Interviewer: The target is an acetyltransferase from Catenulispora, possibly just one domain of it.

Target sequence: MSDVASGEVTVVDNKERHQYEAHLDGALAGVLTYTVRDGVAVLPHTGVQPRYEGRGIGGRLAKAALDDARAQDLKVAPWCPFIAAYIEKNPEYADLVVAD

Starting minibinder: SEARRARLEEEIAFLHQQMVDMIEIARKRNRLPMPKEVIKNSAESVIALAREYAAEMPDFGPAIDGLIDTFEDLVKALQ

Co-folded model of the target and the binder:
């Protein structure tokens, strides 16, 4: 009997496409786009495939991008409404936010 | 396999929809969310991936060709 388990979500930085990618069970489940200008990571868009919604993938993408921005000593311009809302709910990232 | 083909088509369609949604955000803000060259490079990366998938699975080539055309139109609009 084989177990049918939820796959592990893996977030990777796809530098060629300028986006973080979340993979679940080998499938691309979500993206968070970015570009870096003058020490600022502009985060314009977050998307999750409908079949993978409700599993916290957007939050995993946001956390990865914000943690990486901090580690690289970058500020953040959260153009994406989802990321802006994520920061409101997780104010430890508020010090990263700048106006674009 | 058929399941693998369906997943790959879904992936390309998902990537296309994300690009469309990002452009809609740009229209609402009356400016691009990132330099147009970054958007072009991302779209061209997806085009290259879609062509690789189409070559691997010829039976699905025509469906993928439609998606490629949409990305190429986006790239042209940014020139």

Designer: Every structure and outcome here is a computed prediction, with no laboratory measurement behind it.

Interviewer: What happens with E10->Y + M34->W in the binder?

Designer: The modelled interface deteriorates sharply. Binder E10, in helix 1, forms a salt bridge with target R51, while loop residue M34 rests against target Y34, T35 and P44. The candidate cannot be placed reliably; lost charge or tryptophan's bulk could be responsible.

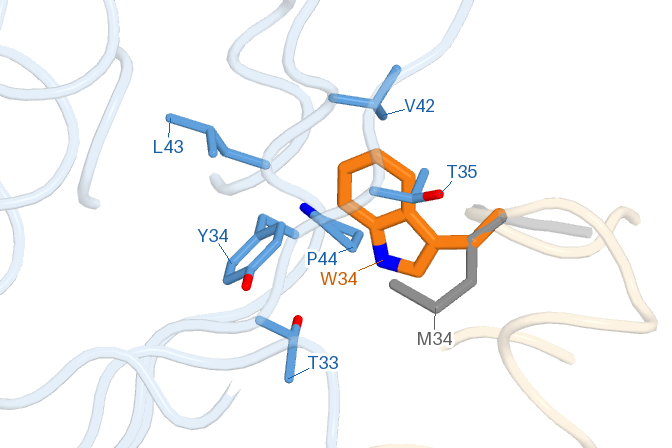
M34->W overlaid on the earlier pose near target Y34, T35 and P44, with the old side chain gray, the new one orange and target residues blue. These views use one predicted model apiece and draw its polar contacts as dashes; some don't hold up in repeat predictions, and the text doesn't count them.

Interviewer: And R7->M + L15->M?

Designer: It ranks lower, and its placement is uncertain. In helix 1, the original R7 touches target A27 and L15 touches target L28. Removing a positive charge near target R51 might seem helpful, but the pair brings no benefit.

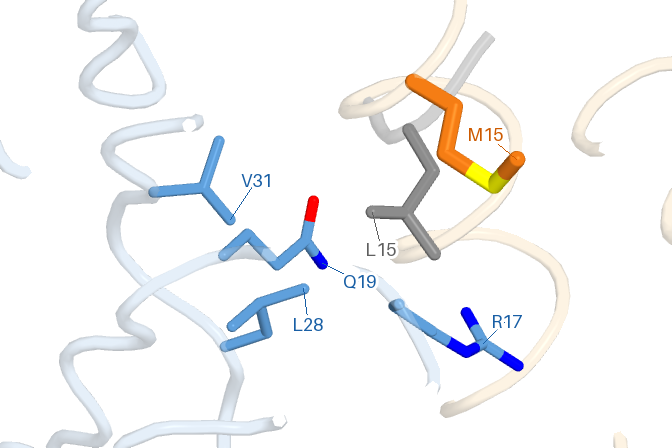
L15->M near target R17, Q19, L28 and V31.

Interviewer: What about S42->F + S45->P?

Designer: Predicted affinity is lower, with no dependable binding geometry. Both serines meet target R17, and S45, in helix 3, hydrogen-bonds to it and touches target E16. Neither replacement has a hydroxyl, and proline may also disturb the helix.

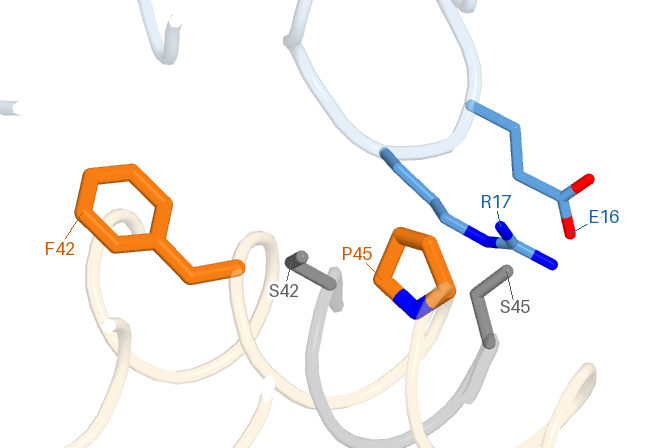
S42->F + S45->P overlaid on the earlier pose beside target E16 and R17.

Interviewer: How does L15->H + R29->L fare?

Designer: This candidate ranks lower, and its position is unresolved. It puts a polar ring where L15 meets target L28 and removes the arginine lying against target W79. Either could weaken helix 1's hold.

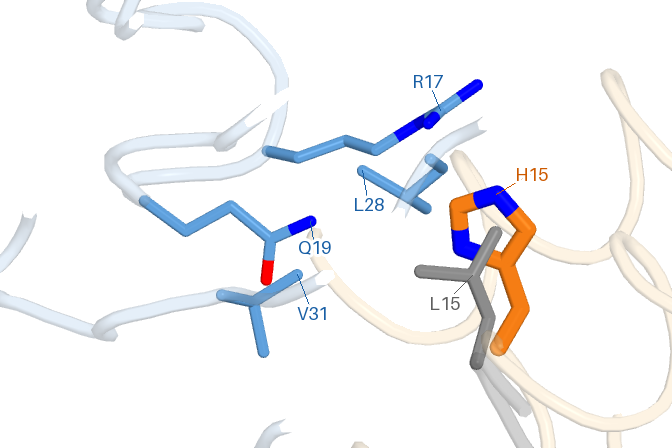
L15->H overlaid on the earlier pose near target Q19, L28 and V31.

Interviewer: And E10->D alone?

Designer: The modelled interface improves, making this the running best. Aspartate keeps the salt bridge to target R51, while binder I25 gains contact with target H45 and binder M34 with target H18. The shorter acid may let the binder settle more snugly.

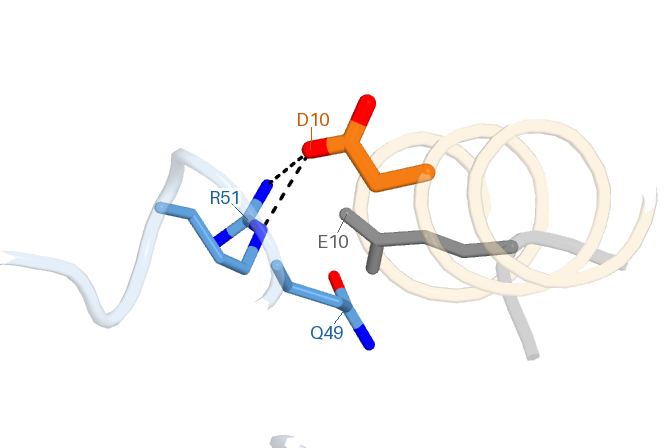
E10->D beside target Q49 and R51.

Interviewer: What does I25->M + A63->P do?

Designer: It ranks higher, and both edits carry forward. In helix 1, the longer, flexible methionine leaves target H45 for P44 and W79, good nonpolar partners. Binder R31 and P33 gain hydrogen bonds to target D100 and R37, respectively. P63, in helix 4, makes no lasting contact, but could contribute through backbone shape.

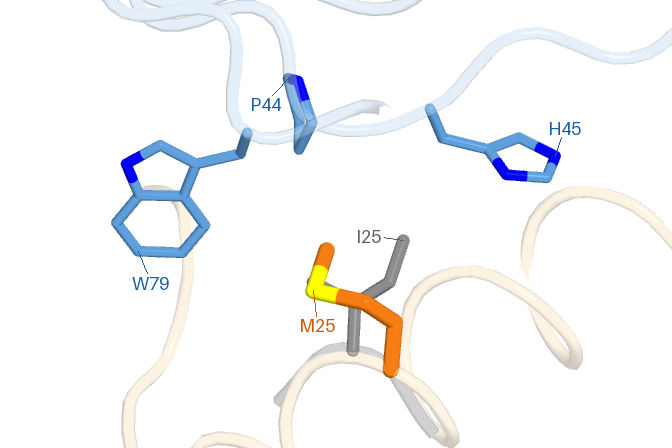
I25->M near target P44, H45 and W79.

Interviewer: Next, T70->L?

Designer: Predicted affinity drops. Neither side chain at this helix 4 position consistently touches the target, yet binder S45 loses its packing against target E16 and R17. The effect looks indirect.

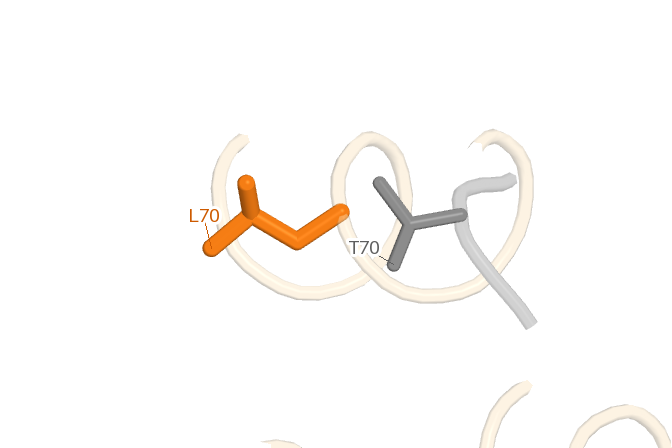
T70->L, with no target residue close enough to draw.

Interviewer: How about R7->Q + K40->E?

Designer: The ranking is essentially unchanged, so neither is kept. Glutamine still touches target A27 but loses arginine's hydrogen bond to the backbone of target G26, which seems dispensable. Binder position 40, in helix 2, stays off the interface.

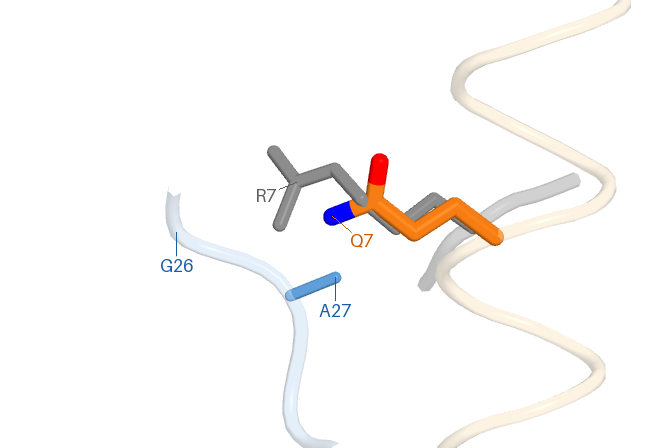
R7->Q beside target G26 and A27.

Interviewer: And R7->Q + L15->I?

Designer: The modelled interface deteriorates badly, leaving no trustworthy placement. Since Q7 is tolerated in the previous pair, suspicion falls on I15. Isoleucine branches nearer the backbone, which may suit both the helix and the contact with target L28 less well.

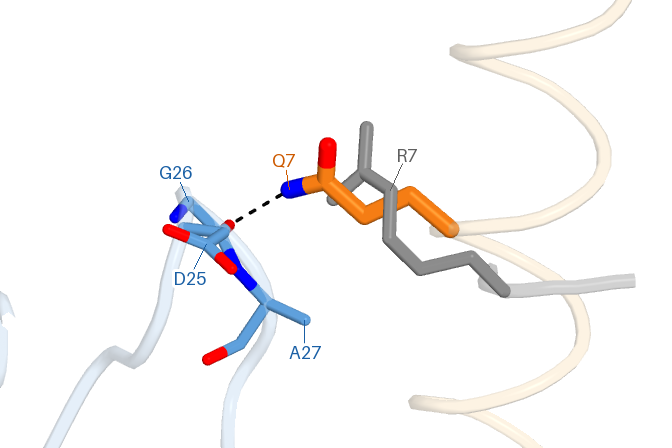
R7->Q near target D25, G26 and A27.

Interviewer: What comes of M25->I + R31->Q?

Designer: It ranks lower. Binder position 25 retreats from target P44 and W79 to H45. In the loop, Q31 still touches target W79 but loses arginine's salt bridge and hydrogen bond to target D100. Binder E11 and L15 also leave target L28. Either edit could account for the decline.

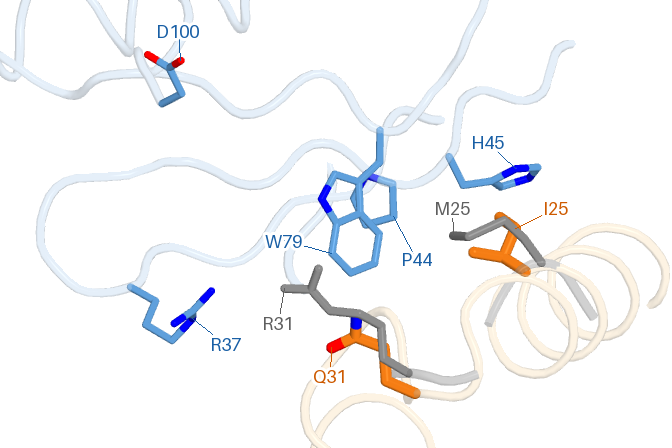
M25->I + R31->Q among target R37, P44, H45, W79 and D100.

Interviewer: And F14->Y + M25->F?

Designer: Predicted affinity is much lower, and the binder finds no reliable position. F14, in helix 1, nestles against target L28 through V31 and G47 through Q49. An added hydroxyl may not fit there, though a rigid ring replacing M25 could also crowd target P44 and W79.

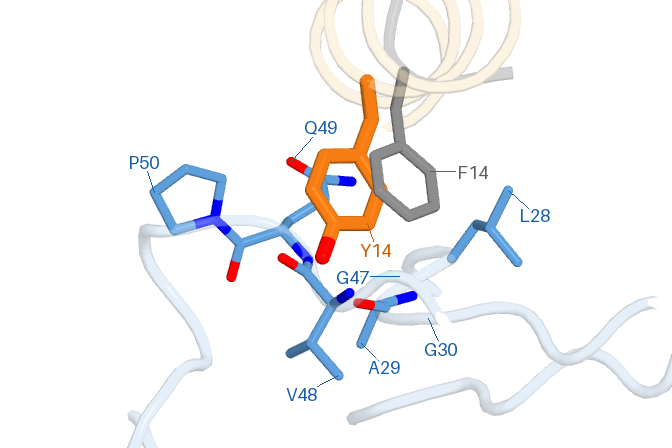
F14->Y overlaid on the earlier pose near target A29, G30, G47, V48 and Q49.

Interviewer: What about A6->K + A43->P?

Designer: The modelled interface improves greatly, giving a new running best. Neither position, in helices 1 and 3, holds a contact before or after, but the binder repositions. Its E11 gains contact with target A27 and a hydrogen bond to the L28 backbone, and its D59 backbone bonds to target T35. Binder F14 and L15 leave target L28, and helix 4 lies along the target. Proline might reshape the binder, but the edits' roles cannot be separated.

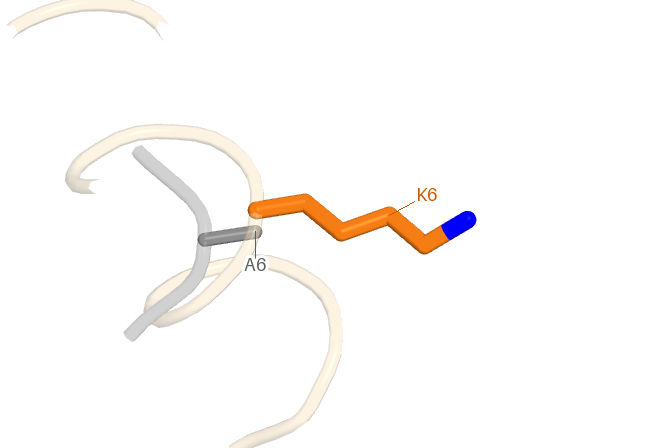
A6->K, with no target residue near enough to show.

Interviewer: Then D73->E?

Designer: Predicted affinity holds level, so D73 stays. Either acid reaches from helix 4 to form a salt bridge with target R17, suggesting that charge matters more than length here.

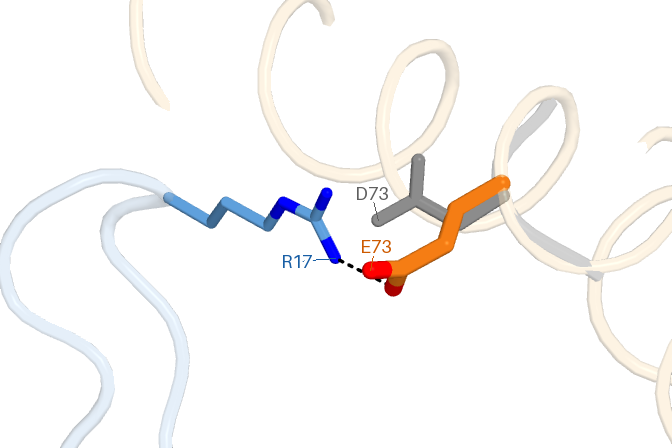
D73->E beside target R17.

Interviewer: How does M34->L + T70->L compare?

Designer: It ranks about equally and isn't kept. Binder position 34 is now off the interface. Leucine trades T70's hydrogen bond to target Q19 for contact with target R17. Binder F14 and L15 regain target L28, while binder L67 loses target T33, so gains may offset losses.

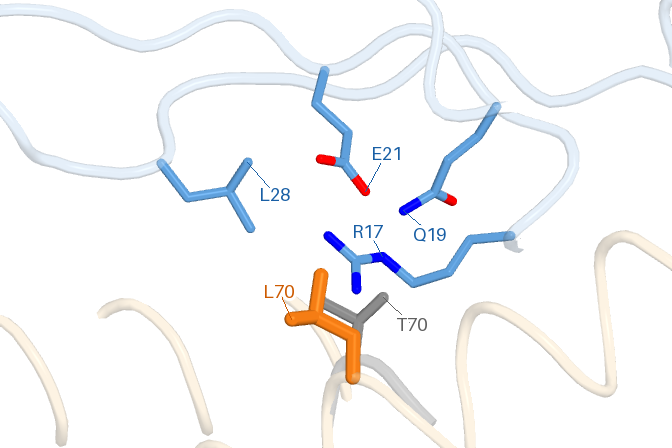
T70->L near target R17, Q19, E21 and L28.

Interviewer: And R31->G + T70->L?

Designer: The modelled interface is no better or worse, and the running best stands. Binder R31 no longer engages the target, so glycine removes no contact. L70 makes the same trade, and binder D73 loses its salt bridge to target R17, apparently at little net cost.

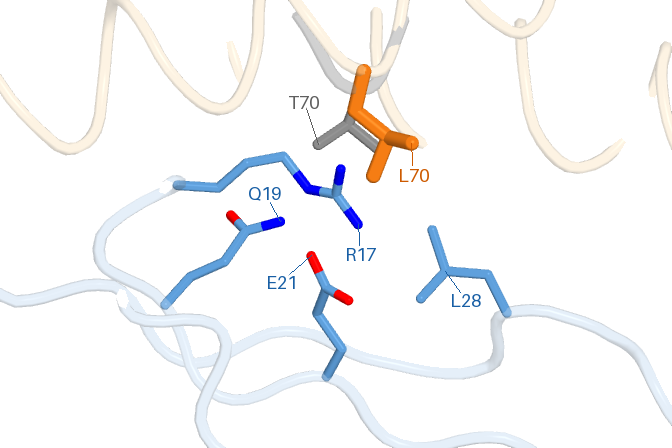
T70->L among target R17, Q19, E21 and L28.

Interviewer: What does A48->K + E72->F give?

Designer: Much the same predicted affinity, so neither carries forward. These positions in helices 3 and 4 make no persistent contact with either set of side chains.

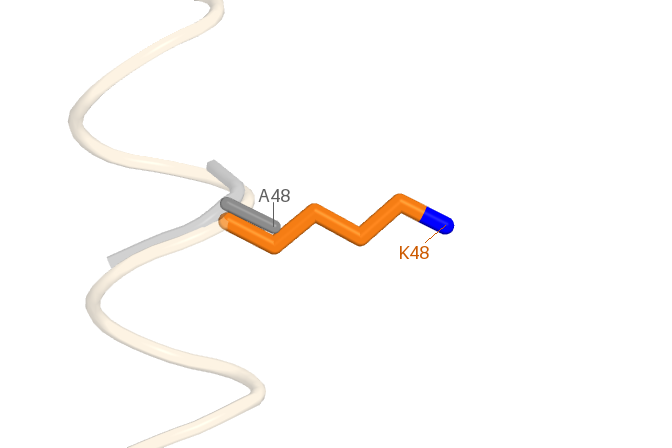
A48->K, with no target residue within drawing range.

Interviewer: And D21->N + P58->D?

Designer: That candidate ranks lower. Binder N21, in helix 1, still touches target H45. In helix 4, P58 grazes target T35 and R37, whereas D58 grazes only T35. Such small differences leave the decline unexplained, though lost charge at 21 or rigidity at 58 could matter.

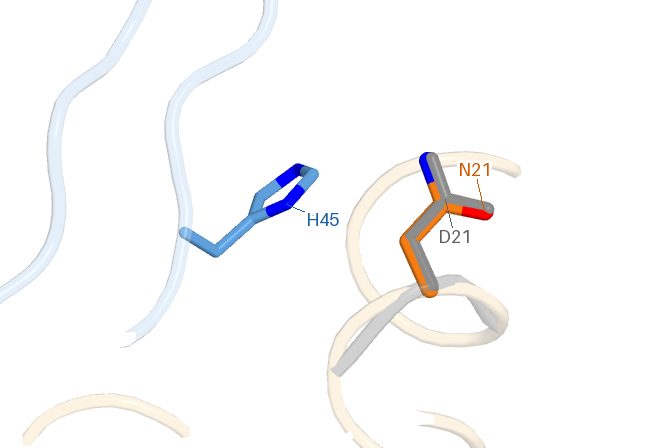
D21->N beside target H45.

Interviewer: Which design is best overall?

Designer: The one carrying A6->K + E10->D + I25->M + A43->P + A63->P. It ranks far above the start, with a confidently modelled interface.

Final sequence: SEARRKRLEDEIAFLHQQMVDMIEMARKRNRLPMPKEVIKNSPESVIALAREYAAEMPDFGPPIDGLIDTFEDLVKALQ

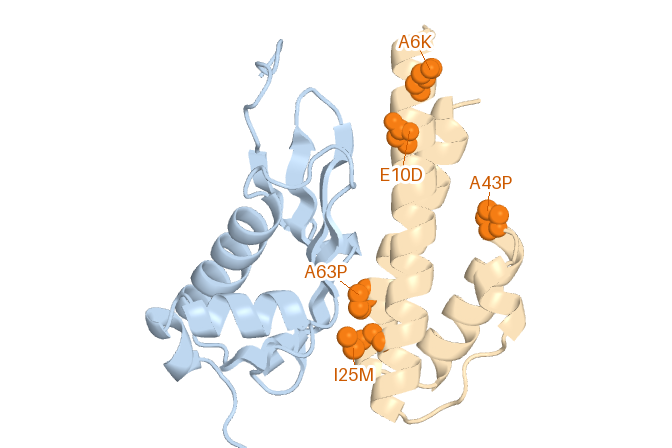
The final complex, with the target pale blue, the binder pale orange and side chains differing from the start as orange spheres.

Interviewer: So what does this target want from a binder?

Designer: The predictions favor contact through helices 1 and 4. Helix 1 offers a short acid at 10 for target R51, E11 for the target's L28 backbone, and phenylalanine at 14 against the strands around target G30 and G47. Binder Q18 and D21 meet target H45, methionines at 22 and 25 cover target P44, and binder R29 meets target W79.

Helix 4 supplies D59 for target R37 and either acid at 73 for target R17. Its nonpolar F60 lies against target P44 and W79, with P63 and L67 against target T33. K6 and P43 are favored together despite making no direct contact.

Avoid replacing binder L15, F14 or M25 casually: every such candidate ranks lower, although each carries a second edit and L15 ends up out of contact. Leucine at 70 is at best neutral, and D21 and P58 are safer retained.